A tyrosine sits on a strand of the YdgH/BhsA/McbA-like domain-containing protein from Serratia, offering a binder both an aromatic ring to lean on and a hydroxyl to hydrogen-bond with. Together with the surrounding strands and a loop bearing two valines, it forms the target site for the nanobody followed here.

Target sequence: MTLTRTAALLTLLAALSGCGLMTTTPKPPPPPIAGQAQEVTRAQTFGLEKMTTVSALVHGSPMNVEEAIQKKASASGARYYLIIMNSETVVPGQWYSQAILYR

Starting nanobody: QVQLVESGGGLVQPGGRLRLSCAASGFTDSIGLMQWYRQSPGTERELVAAIDMLGGATDYGDSVKGRFTISRDNAKTTVYLEMNSLKPEDTATYYCSALTQSGFYWGRGTQVTVSS

Computed backbone of the complex, before any changes:
């Protein structure tokens, strides 16, 4: 009984500590490039102002859907974008992507 | 609880029409892409139609282009498949799917039978 209670308490404390250690450490985004939106990671979005979300559905390769997203982001005047969905559909060679745009 | 519920299937004569519905509920992530697939016994699943729920872009399988139309009602989180000029070859179970950040989800399907 005593060991079981001690083990349960230690497990609970470890879970609480683990939650605090799982947070994403903010990183600066790259310097902006005029007229060209740049992909960032979630860690690089802290402090950025969200604009909107864009999507693309294309045939081809992952590069084709990445290019479509980058073009939409740049055309919207965004400096950065975060890909939140990037998936080949069940149709081989058909790709769907969504990205959050940032100023 | 996440659900996709297809409805509107049935028996119809060649040349007829049907309208399928797929209602999505219980999703906590936004749905990006919704699709219709079909499968007959002994065959592989075939894409029928896809719609981008955010941007509205559509795609169709070659066998149904010009005869089927996919549409959406984002307020009801529902997609529709308007099926015209139905042929015996269109006989299949029609499945709805949804793609979210968490992955793909599937409905249980609705049967469409085209027969004299």

All structures and binding effects below are computed predictions, not experimental findings. Numbering runs sequentially along each chain, with no antibody scheme, and residues belong to the nanobody unless marked as the target's.

At the start, Gly32 and Leu33 of CDR1, Asp52 of CDR2 and Leu99 of CDR3 surround that tyrosine, target Tyr96. Leu54 lies along a nearby target strand, while framework residues meet target Val90 and Val91. Each design mutates the incumbent, the best design so far, and is compared with it.

## Design 1: position 52

If only mutations that improve binding make the budget, does Asp52→Pro qualify?

Result: It doesn't; predicted binding falls sharply. Asp52 hydrogen-bonds to target Ser55 and Tyr96 and rests against the tyrosine. Proline has no polar side chain to make those bonds and only grazes both residues, which probably explains the loss.

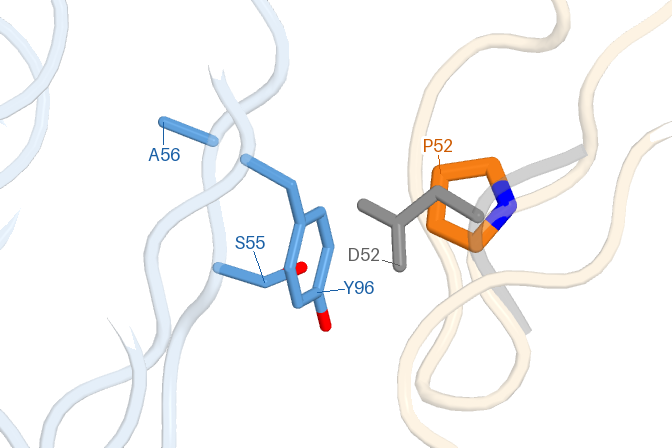
Asp52→Pro near target Ser55 and Tyr96, with the old side chain gray, the new one orange and the target's residues blue. These views use one predicted model apiece and draw its polar contacts as dashes; the text counts only contacts that most of the models share.

## Design 2: position 104

How does Phe104→Asn affect the favourability of binding?

Result: It goes up in the model, and this becomes the incumbent. In CDR3, Phe104 leans on target Thr89. Asparagine keeps that contact, reaches target Val90 and hydrogen-bonds to the backbone of target Glu88, suggesting that an amide suits this stretch of strand. Elsewhere, Arg45 gains a bond to the backbone of target Val90, while Asp59 loses its bonds to the target.

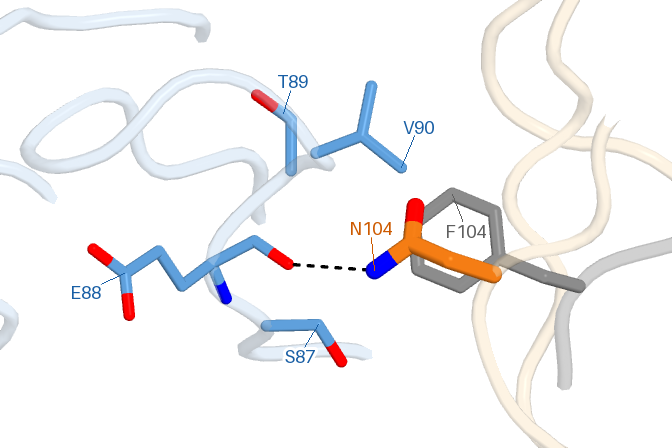
Phe104→Asn beside target Glu88, Thr89 and Val90.

## Design 3: position 33

Suppose we introduce Leu33→Phe. What happens to binding?

Result: Predicted binding decreases. Leucine sits against target Leu57 and Tyr96, and the larger ring keeps both while adding target Thr89. The contacts don't explain the drop, a reminder that touching more need not mean fitting better.

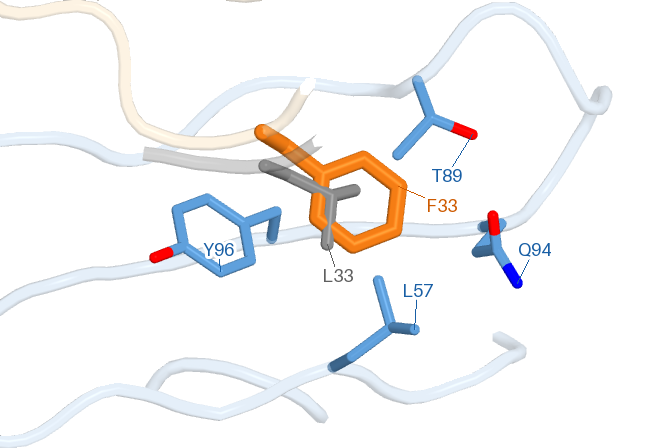
Leu33→Phe among target Leu57, Thr89 and Tyr96.

## Design 4: positions 33 and 35

Up, down or flat: where does Leu33→Trp/Gln35→Leu take binding?

Result: Far down, by prediction. In the incumbent, Leu33 meets target Leu57 and Tyr96, and Gln35 touches target Thr89 and hydrogen-bonds to target Gln94. The variant cannot be placed reliably. Tryptophan may be too bulky, and leucine cannot make the hydrogen bond, but the effects aren't separable.

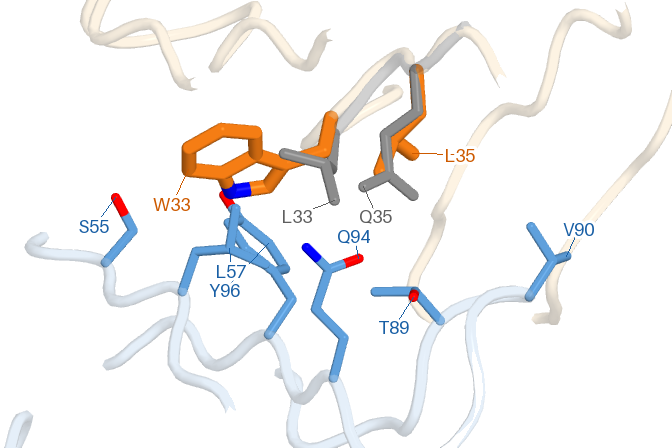
Leu33→Trp/Gln35→Leu laid onto the earlier pose, near target Leu57, Thr89, Gln94 and Tyr96.

## Design 5: position 58

Does Thr58→Val earn a place on a budget reserved for improvements?

Result: It doesn't; predicted binding is about flat, and threonine stays. The mutation trades a hydroxyl for a methyl in CDR2, where neither side chain makes lasting contact with the target.

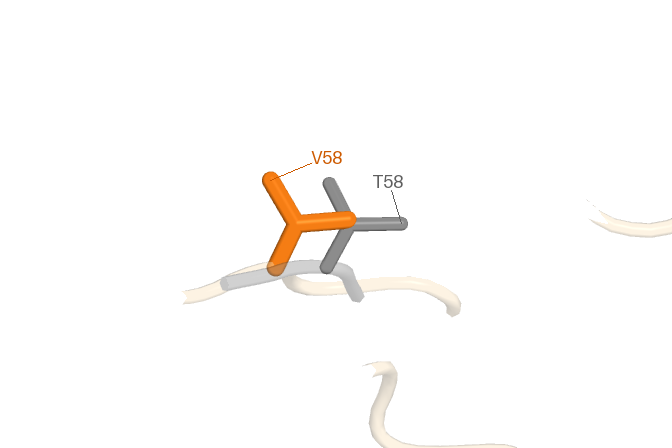
Thr58→Val, with no target residue close enough to draw.

## Design 6: position 54

Does binding become more or less favourable with Leu54→Val?

Result: Much less favourable, the model says. Leucine spans target Thr53, Val54 and Ser55. The shorter valine keeps only the serine and picks up target Gln98, while Arg45 and Asn104 lose their bonds to the target backbone. Leucine's reach seems to matter.

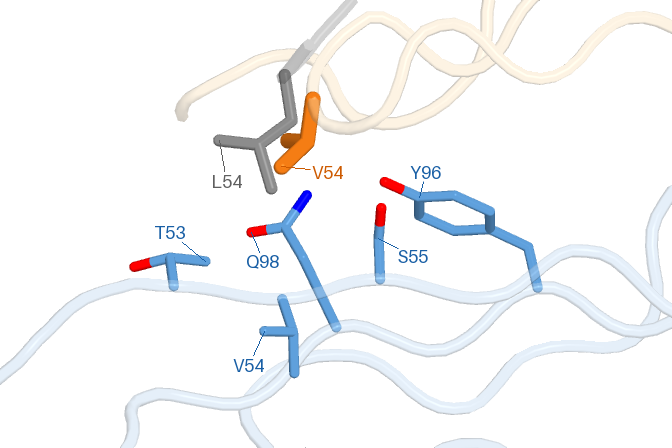
Leu54→Val beside target Thr53, Val54, Ser55 and Gln98.

## Design 7: CDR2 and CDR3

What happens if we introduce Leu54→Val/Ser97→Gly/Leu99→Tyr/Thr100→Gly?

Result: Computed binding decreases greatly. Val54 only skims the target, Gly97 loses serine's contact with target Val90, and position 100 stays marginal. Tyr99 abandons target Met85, Ser87 and Tyr96 for target Thr89 and a bond to the backbone of target Val90. Since Leu54→Val is costly alone, the share of the other mutations is unclear.

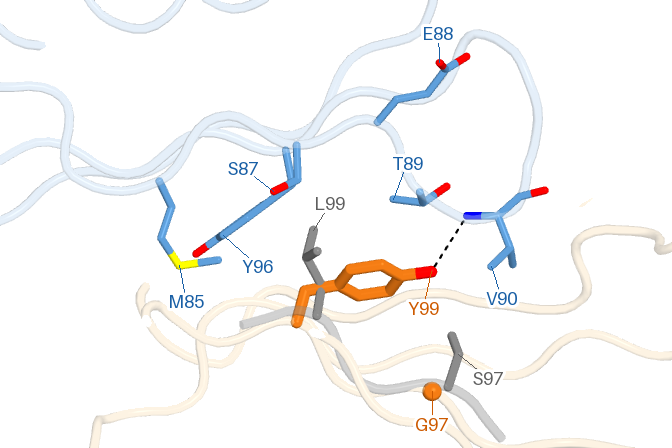
Leu99→Tyr and Ser97→Gly near target Met85, Thr89, Val90 and Tyr96.

## Design 8: positions 32, 52, 54 and 99

Is binding up, down or flat with Gly32→Pro/Asp52→Glu/Leu54→Ile/Leu99→Tyr?

Result: Steeply down in the prediction. No dependable pose emerges, so the new contacts are unknown. Gly32, Asp52 and Leu99 all engage target Tyr96 in the incumbent. Proline constrains the backbone, glutamate pushes the carboxylate outward and tyrosine adds bulk, any of which could disturb that cluster, while isoleucine reshapes position 54.

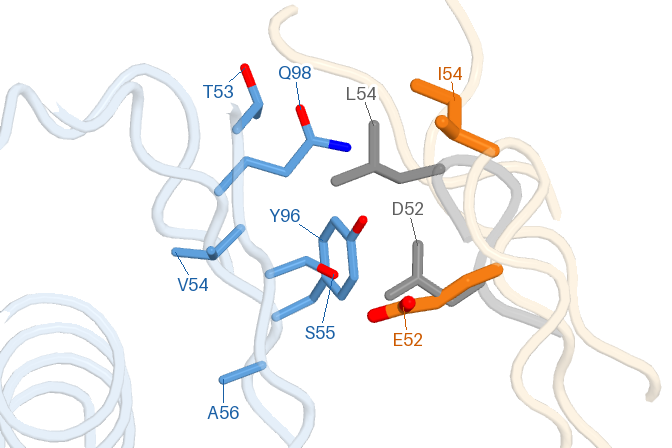
Asp52→Glu and Leu54→Ile laid onto the earlier pose, near target Thr53, Ser55 and Tyr96.

## Design 9: positions 32, 33, 52 and 99

With room only for improvements, does Gly32→Asn/Leu33→Tyr/Asp52→Lys/Leu99→Gln make the cut?

Result: No; predicted binding is far weaker. All four original residues touch target Tyr96, and the variant finds no convincing placement. Reversing the charge at 52 and making both leucines more polar plausibly dismantles the tyrosine's surroundings.

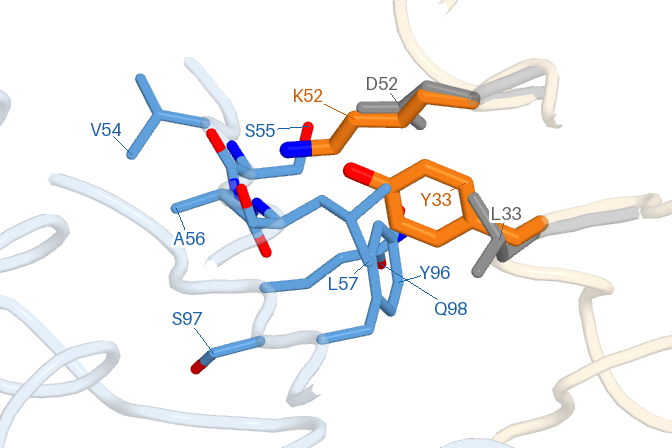
Leu33→Tyr and Asp52→Lys laid onto the earlier pose, near target Ser55, Leu57 and Tyr96.

## Design 10: CDR1 and CDR2

How does the favourability of binding respond to Gly32→Arg/Leu33→Phe/Ala50→Pro/Leu54→Ile?

Result: It drops a long way in the model. The pose is too uncertain to read. Arginine may crowd the spot where Gly32's backbone bonds to target Tyr96, and proline may distort the chain where Ala50 brushes target Leu57. No single mutation can be blamed.

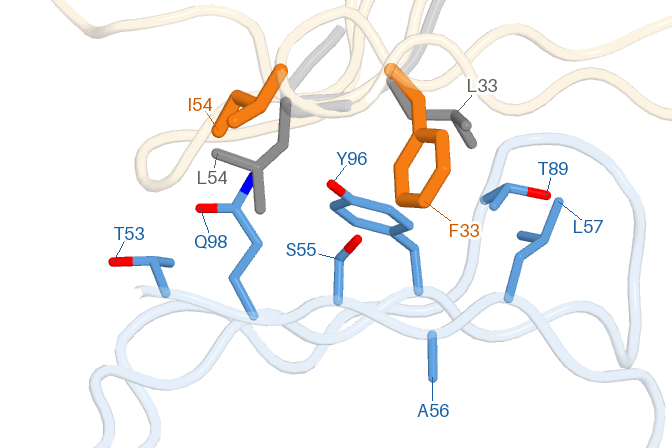
Leu33→Phe and Leu54→Ile laid onto the earlier pose, near target Ser55, Leu57 and Tyr96.

## Design 11: positions 28, 33, 55 and 101

Say we make Thr28→Val/Leu33→Phe/Gly55→Asp/Gln101→Arg. What does binding do?

Result: Predicted binding increases, and all four mutations carry forward. Val28 stays off the target, Phe33 adds target Thr89, and Asp55 edges up to target Ser55. Arg101 lies against target Ile84 and Met85, giving up glutamine's backbone hydrogen bond; its long aliphatic stem may suit that hydrophobic pair. The unchanged Gln35 gains a bond to the backbone of target Val90.

Phe33 loses on its own in design 3, so its companions apparently either outweigh it or change how it fits.

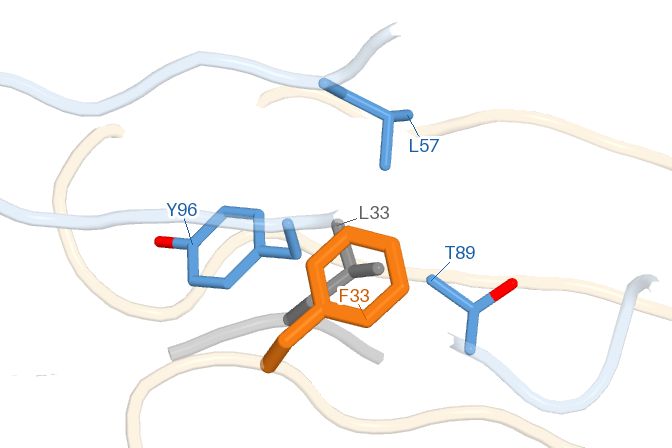
Leu33→Phe with target Leu57, Thr89 and Tyr96.

## Design 12: position 99

Is Leu99→Tyr worth paying for, if only better binding counts?

Result: It isn't; modelled binding goes down. Tyrosine keeps target Ser87 and Thr89 but lets go of target Tyr96. It bonds to the backbone of target Val90 as Gln35 loses its own bond there, so the design seems to sacrifice hydrophobic packing merely to relocate a hydrogen bond.

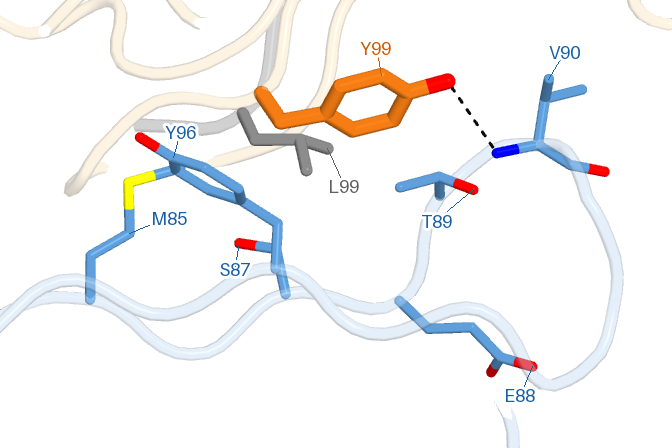
Leu99→Tyr near target Ser87, Thr89, Val90 and Tyr96.

## Design 13: position 58 again

How does Thr58→Val affect the favourability of binding in this incumbent?

Result: It falls heavily in the prediction. Neither residue holds a steady contact with the target. Gln35 loses its grip on target Val90 while Trp106 settles against that valine, but this hardly explains such a large penalty for a mutation that is neutral in design 5.

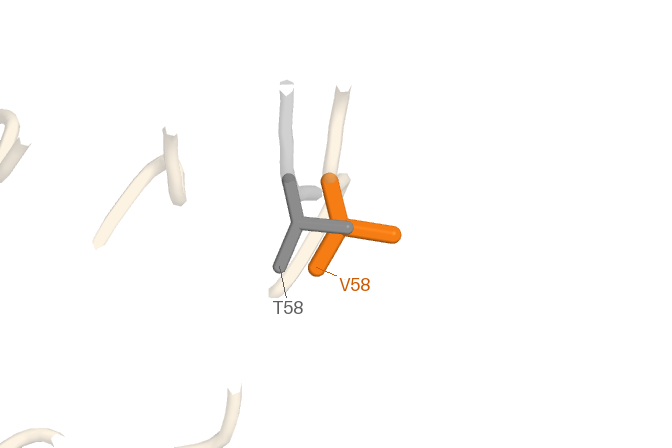
Thr58→Val, with no target residue near enough to show.

## Design 14: positions 52, 54, 99 and 104

What becomes of binding if we introduce Asp52→Gly/Leu54→Tyr/Leu99→Asp/Asn104→Tyr?

Result: It is predicted to decrease sharply. The nanobody shifts to a different pose, with Tyr104 on target Ile83, Ile84 and Met85 and the other three new residues scarcely touching the target. Removing Asp52's hydrogen bonds together with both leucines probably leaves too little to hold the original site.

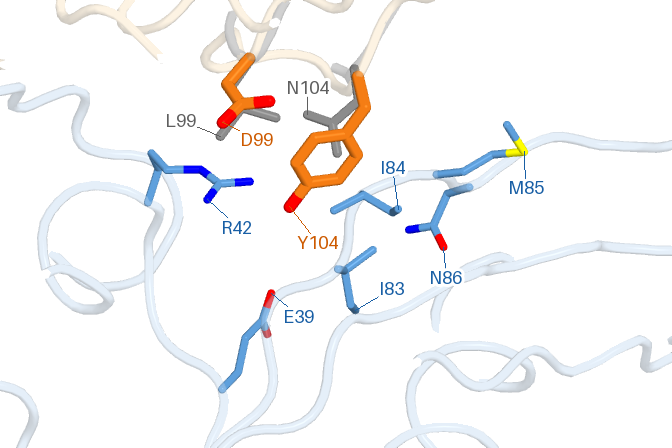
Asn104→Tyr and Leu99→Asp near target Arg42, Ile83, Ile84 and Met85, with the old binder laid onto the new pose.

## Design 15: positions 33, 54, 99 and 100

Up, down or flat for Phe33→Tyr/Leu54→Lys/Leu99→Lys/Thr100→His?

Result: Far down, as computed. The pose changes here too. Tyr33 and Lys99 meet target Pro62, Lys99 forms a salt bridge with target Glu66, His100 makes a backbone hydrogen bond with target Asn86, and Lys54 has no stable partner. The new polar contacts apparently cannot repay the lost hydrophobic packing.

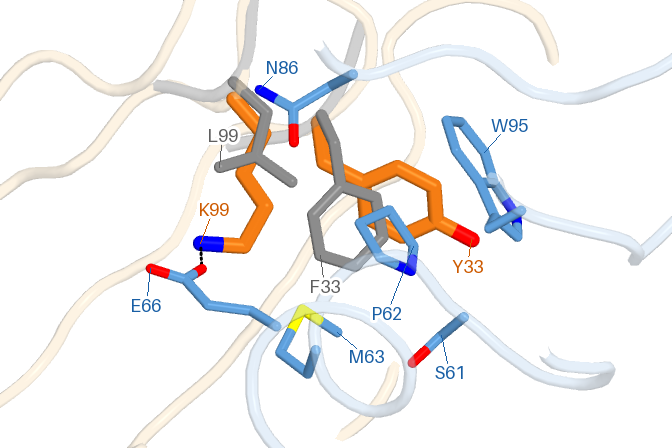
Leu99→Lys and Phe33→Tyr near target Pro62, Met63 and Glu66, with the old binder laid onto the new pose.

## Design 16: positions 29 and 34

On an improvements-only budget, does Asp29→Ser/Met34→Val qualify?

Result: It qualifies; predicted binding goes up, and both mutations join the incumbent. Neither CDR1 position has a lasting target contact before or after, so contacts don't explain the gain. One or both may help shape the loop carrying Gly32, Phe33 and Gln35.

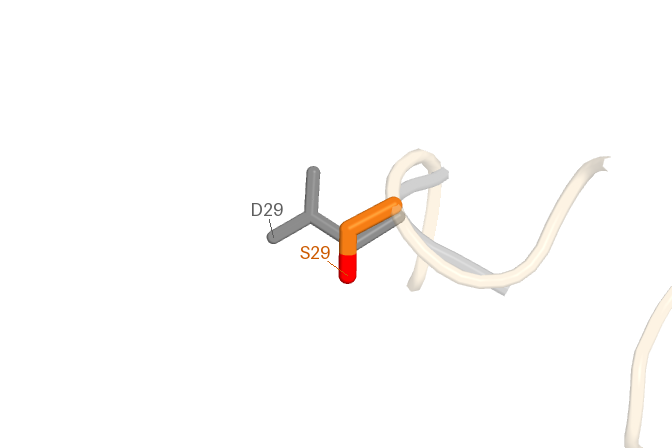
Asp29→Ser, with no target residue within drawing distance.

## Design 17: position 33 again

Is binding more or less favourable after Phe33→Leu?

Result: Less favourable in the model, so phenylalanine stays. Leucine retains target Thr89 and Tyr96 but no longer reaches target Leu57. The preference is the opposite of that in design 3, suggesting that the best size here depends on the rest of the nanobody.

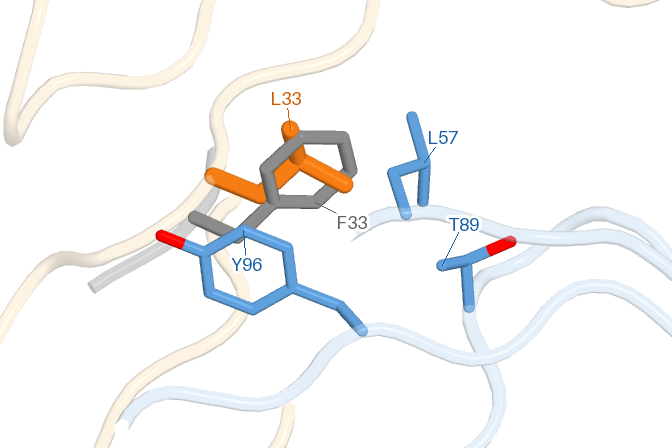
Phe33→Leu among target Leu57, Thr89 and Tyr96.

## Design 18: position 35

Suppose we make Gln35→His. What happens to binding?

Result: Predicted binding decreases. Both side chains rest on target Thr89 and Val90, but histidine hydrogen-bonds to target Gln94 in place of the valine's backbone. Phe33 also loses target Thr89, and Tyr37 loses target Val90. Despite some new CDR3 contacts, the rigid ring may fit less well than a flexible amide.

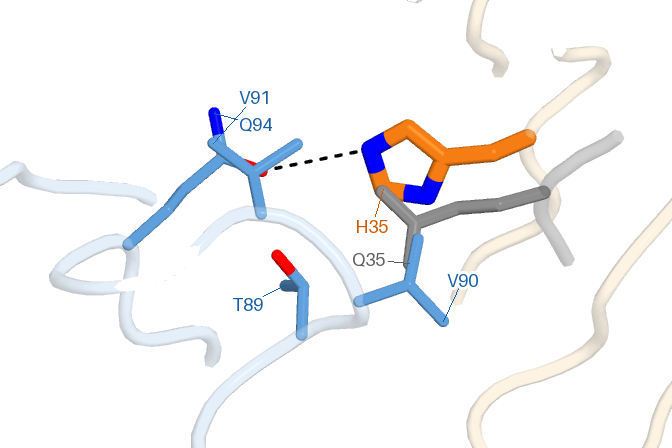
Gln35→His beside target Thr89, Val90 and Gln94.

## Design 19: position 54 again

Does Leu54→Pro send binding up or down, or leave it flat?

Result: Down, by a wide predicted margin. Proline leaves target Thr53, Val54 and Ser55 and meets only target Gln98. Like valine, it appears too short to cover that strand, and it may also strain CDR2.

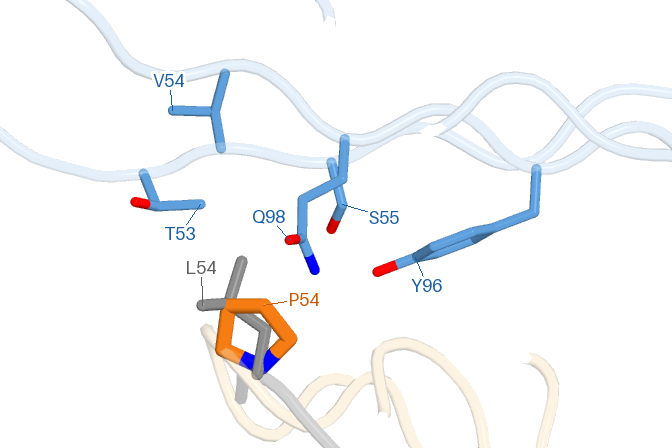
Leu54→Pro near target Thr53, Val54, Ser55 and Gln98.

## What this target wants

The best design overall is design 16, predicted to bind far better than the start, with a confidently modelled interface. It carries Thr28→Val/Asp29→Ser/Leu33→Phe/Met34→Val/Gly55→Asp/Gln101→Arg/Phe104→Asn.

Final nanobody: QVQLVESGGGLVQPGGRLRLSCAASGFVSSIGFVQWYRQSPGTERELVAAIDMLDGATDYGDSVKGRFTISRDNAKTTVYLEMNSLKPEDTATYYCSALTRSGNYWGRGTQVTVSS

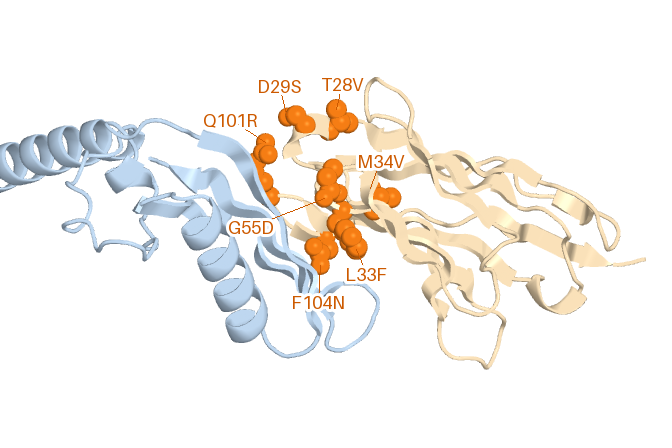
The whole final complex, with the target pale blue, the nanobody pale orange and side chains that differ from the start as orange spheres.

The predictions favour enclosing target Tyr96 with both polar and hydrophobic partners. Gly32 supplies a backbone hydrogen bond, and Asp52's short carboxylate links the tyrosine to target Ser55. Leucine at 99 and a hydrophobic residue at 33, phenylalanine in the final setting, provide the packing.

Around that core, they favour leucine's full reach at 54 along target Thr53 to Ser55, and a flexible amide at 35 for the backbone of target Val90. Tyr37 and Leu47 cover the target's loop valines. Arg101 rests on target Ile84 and Met85, though its contribution is never isolated. Asparagine is preferred to phenylalanine at 104, even if its contacts later fade.

The changes to avoid, by these predictions, are proline at 52, shorter side chains at 54, histidine at 35, tyrosine at 99 and replacing several core residues at once. Preferences at 33 and 58 shift with the surrounding sequence, so a mutation is best judged afresh in the design that will carry it.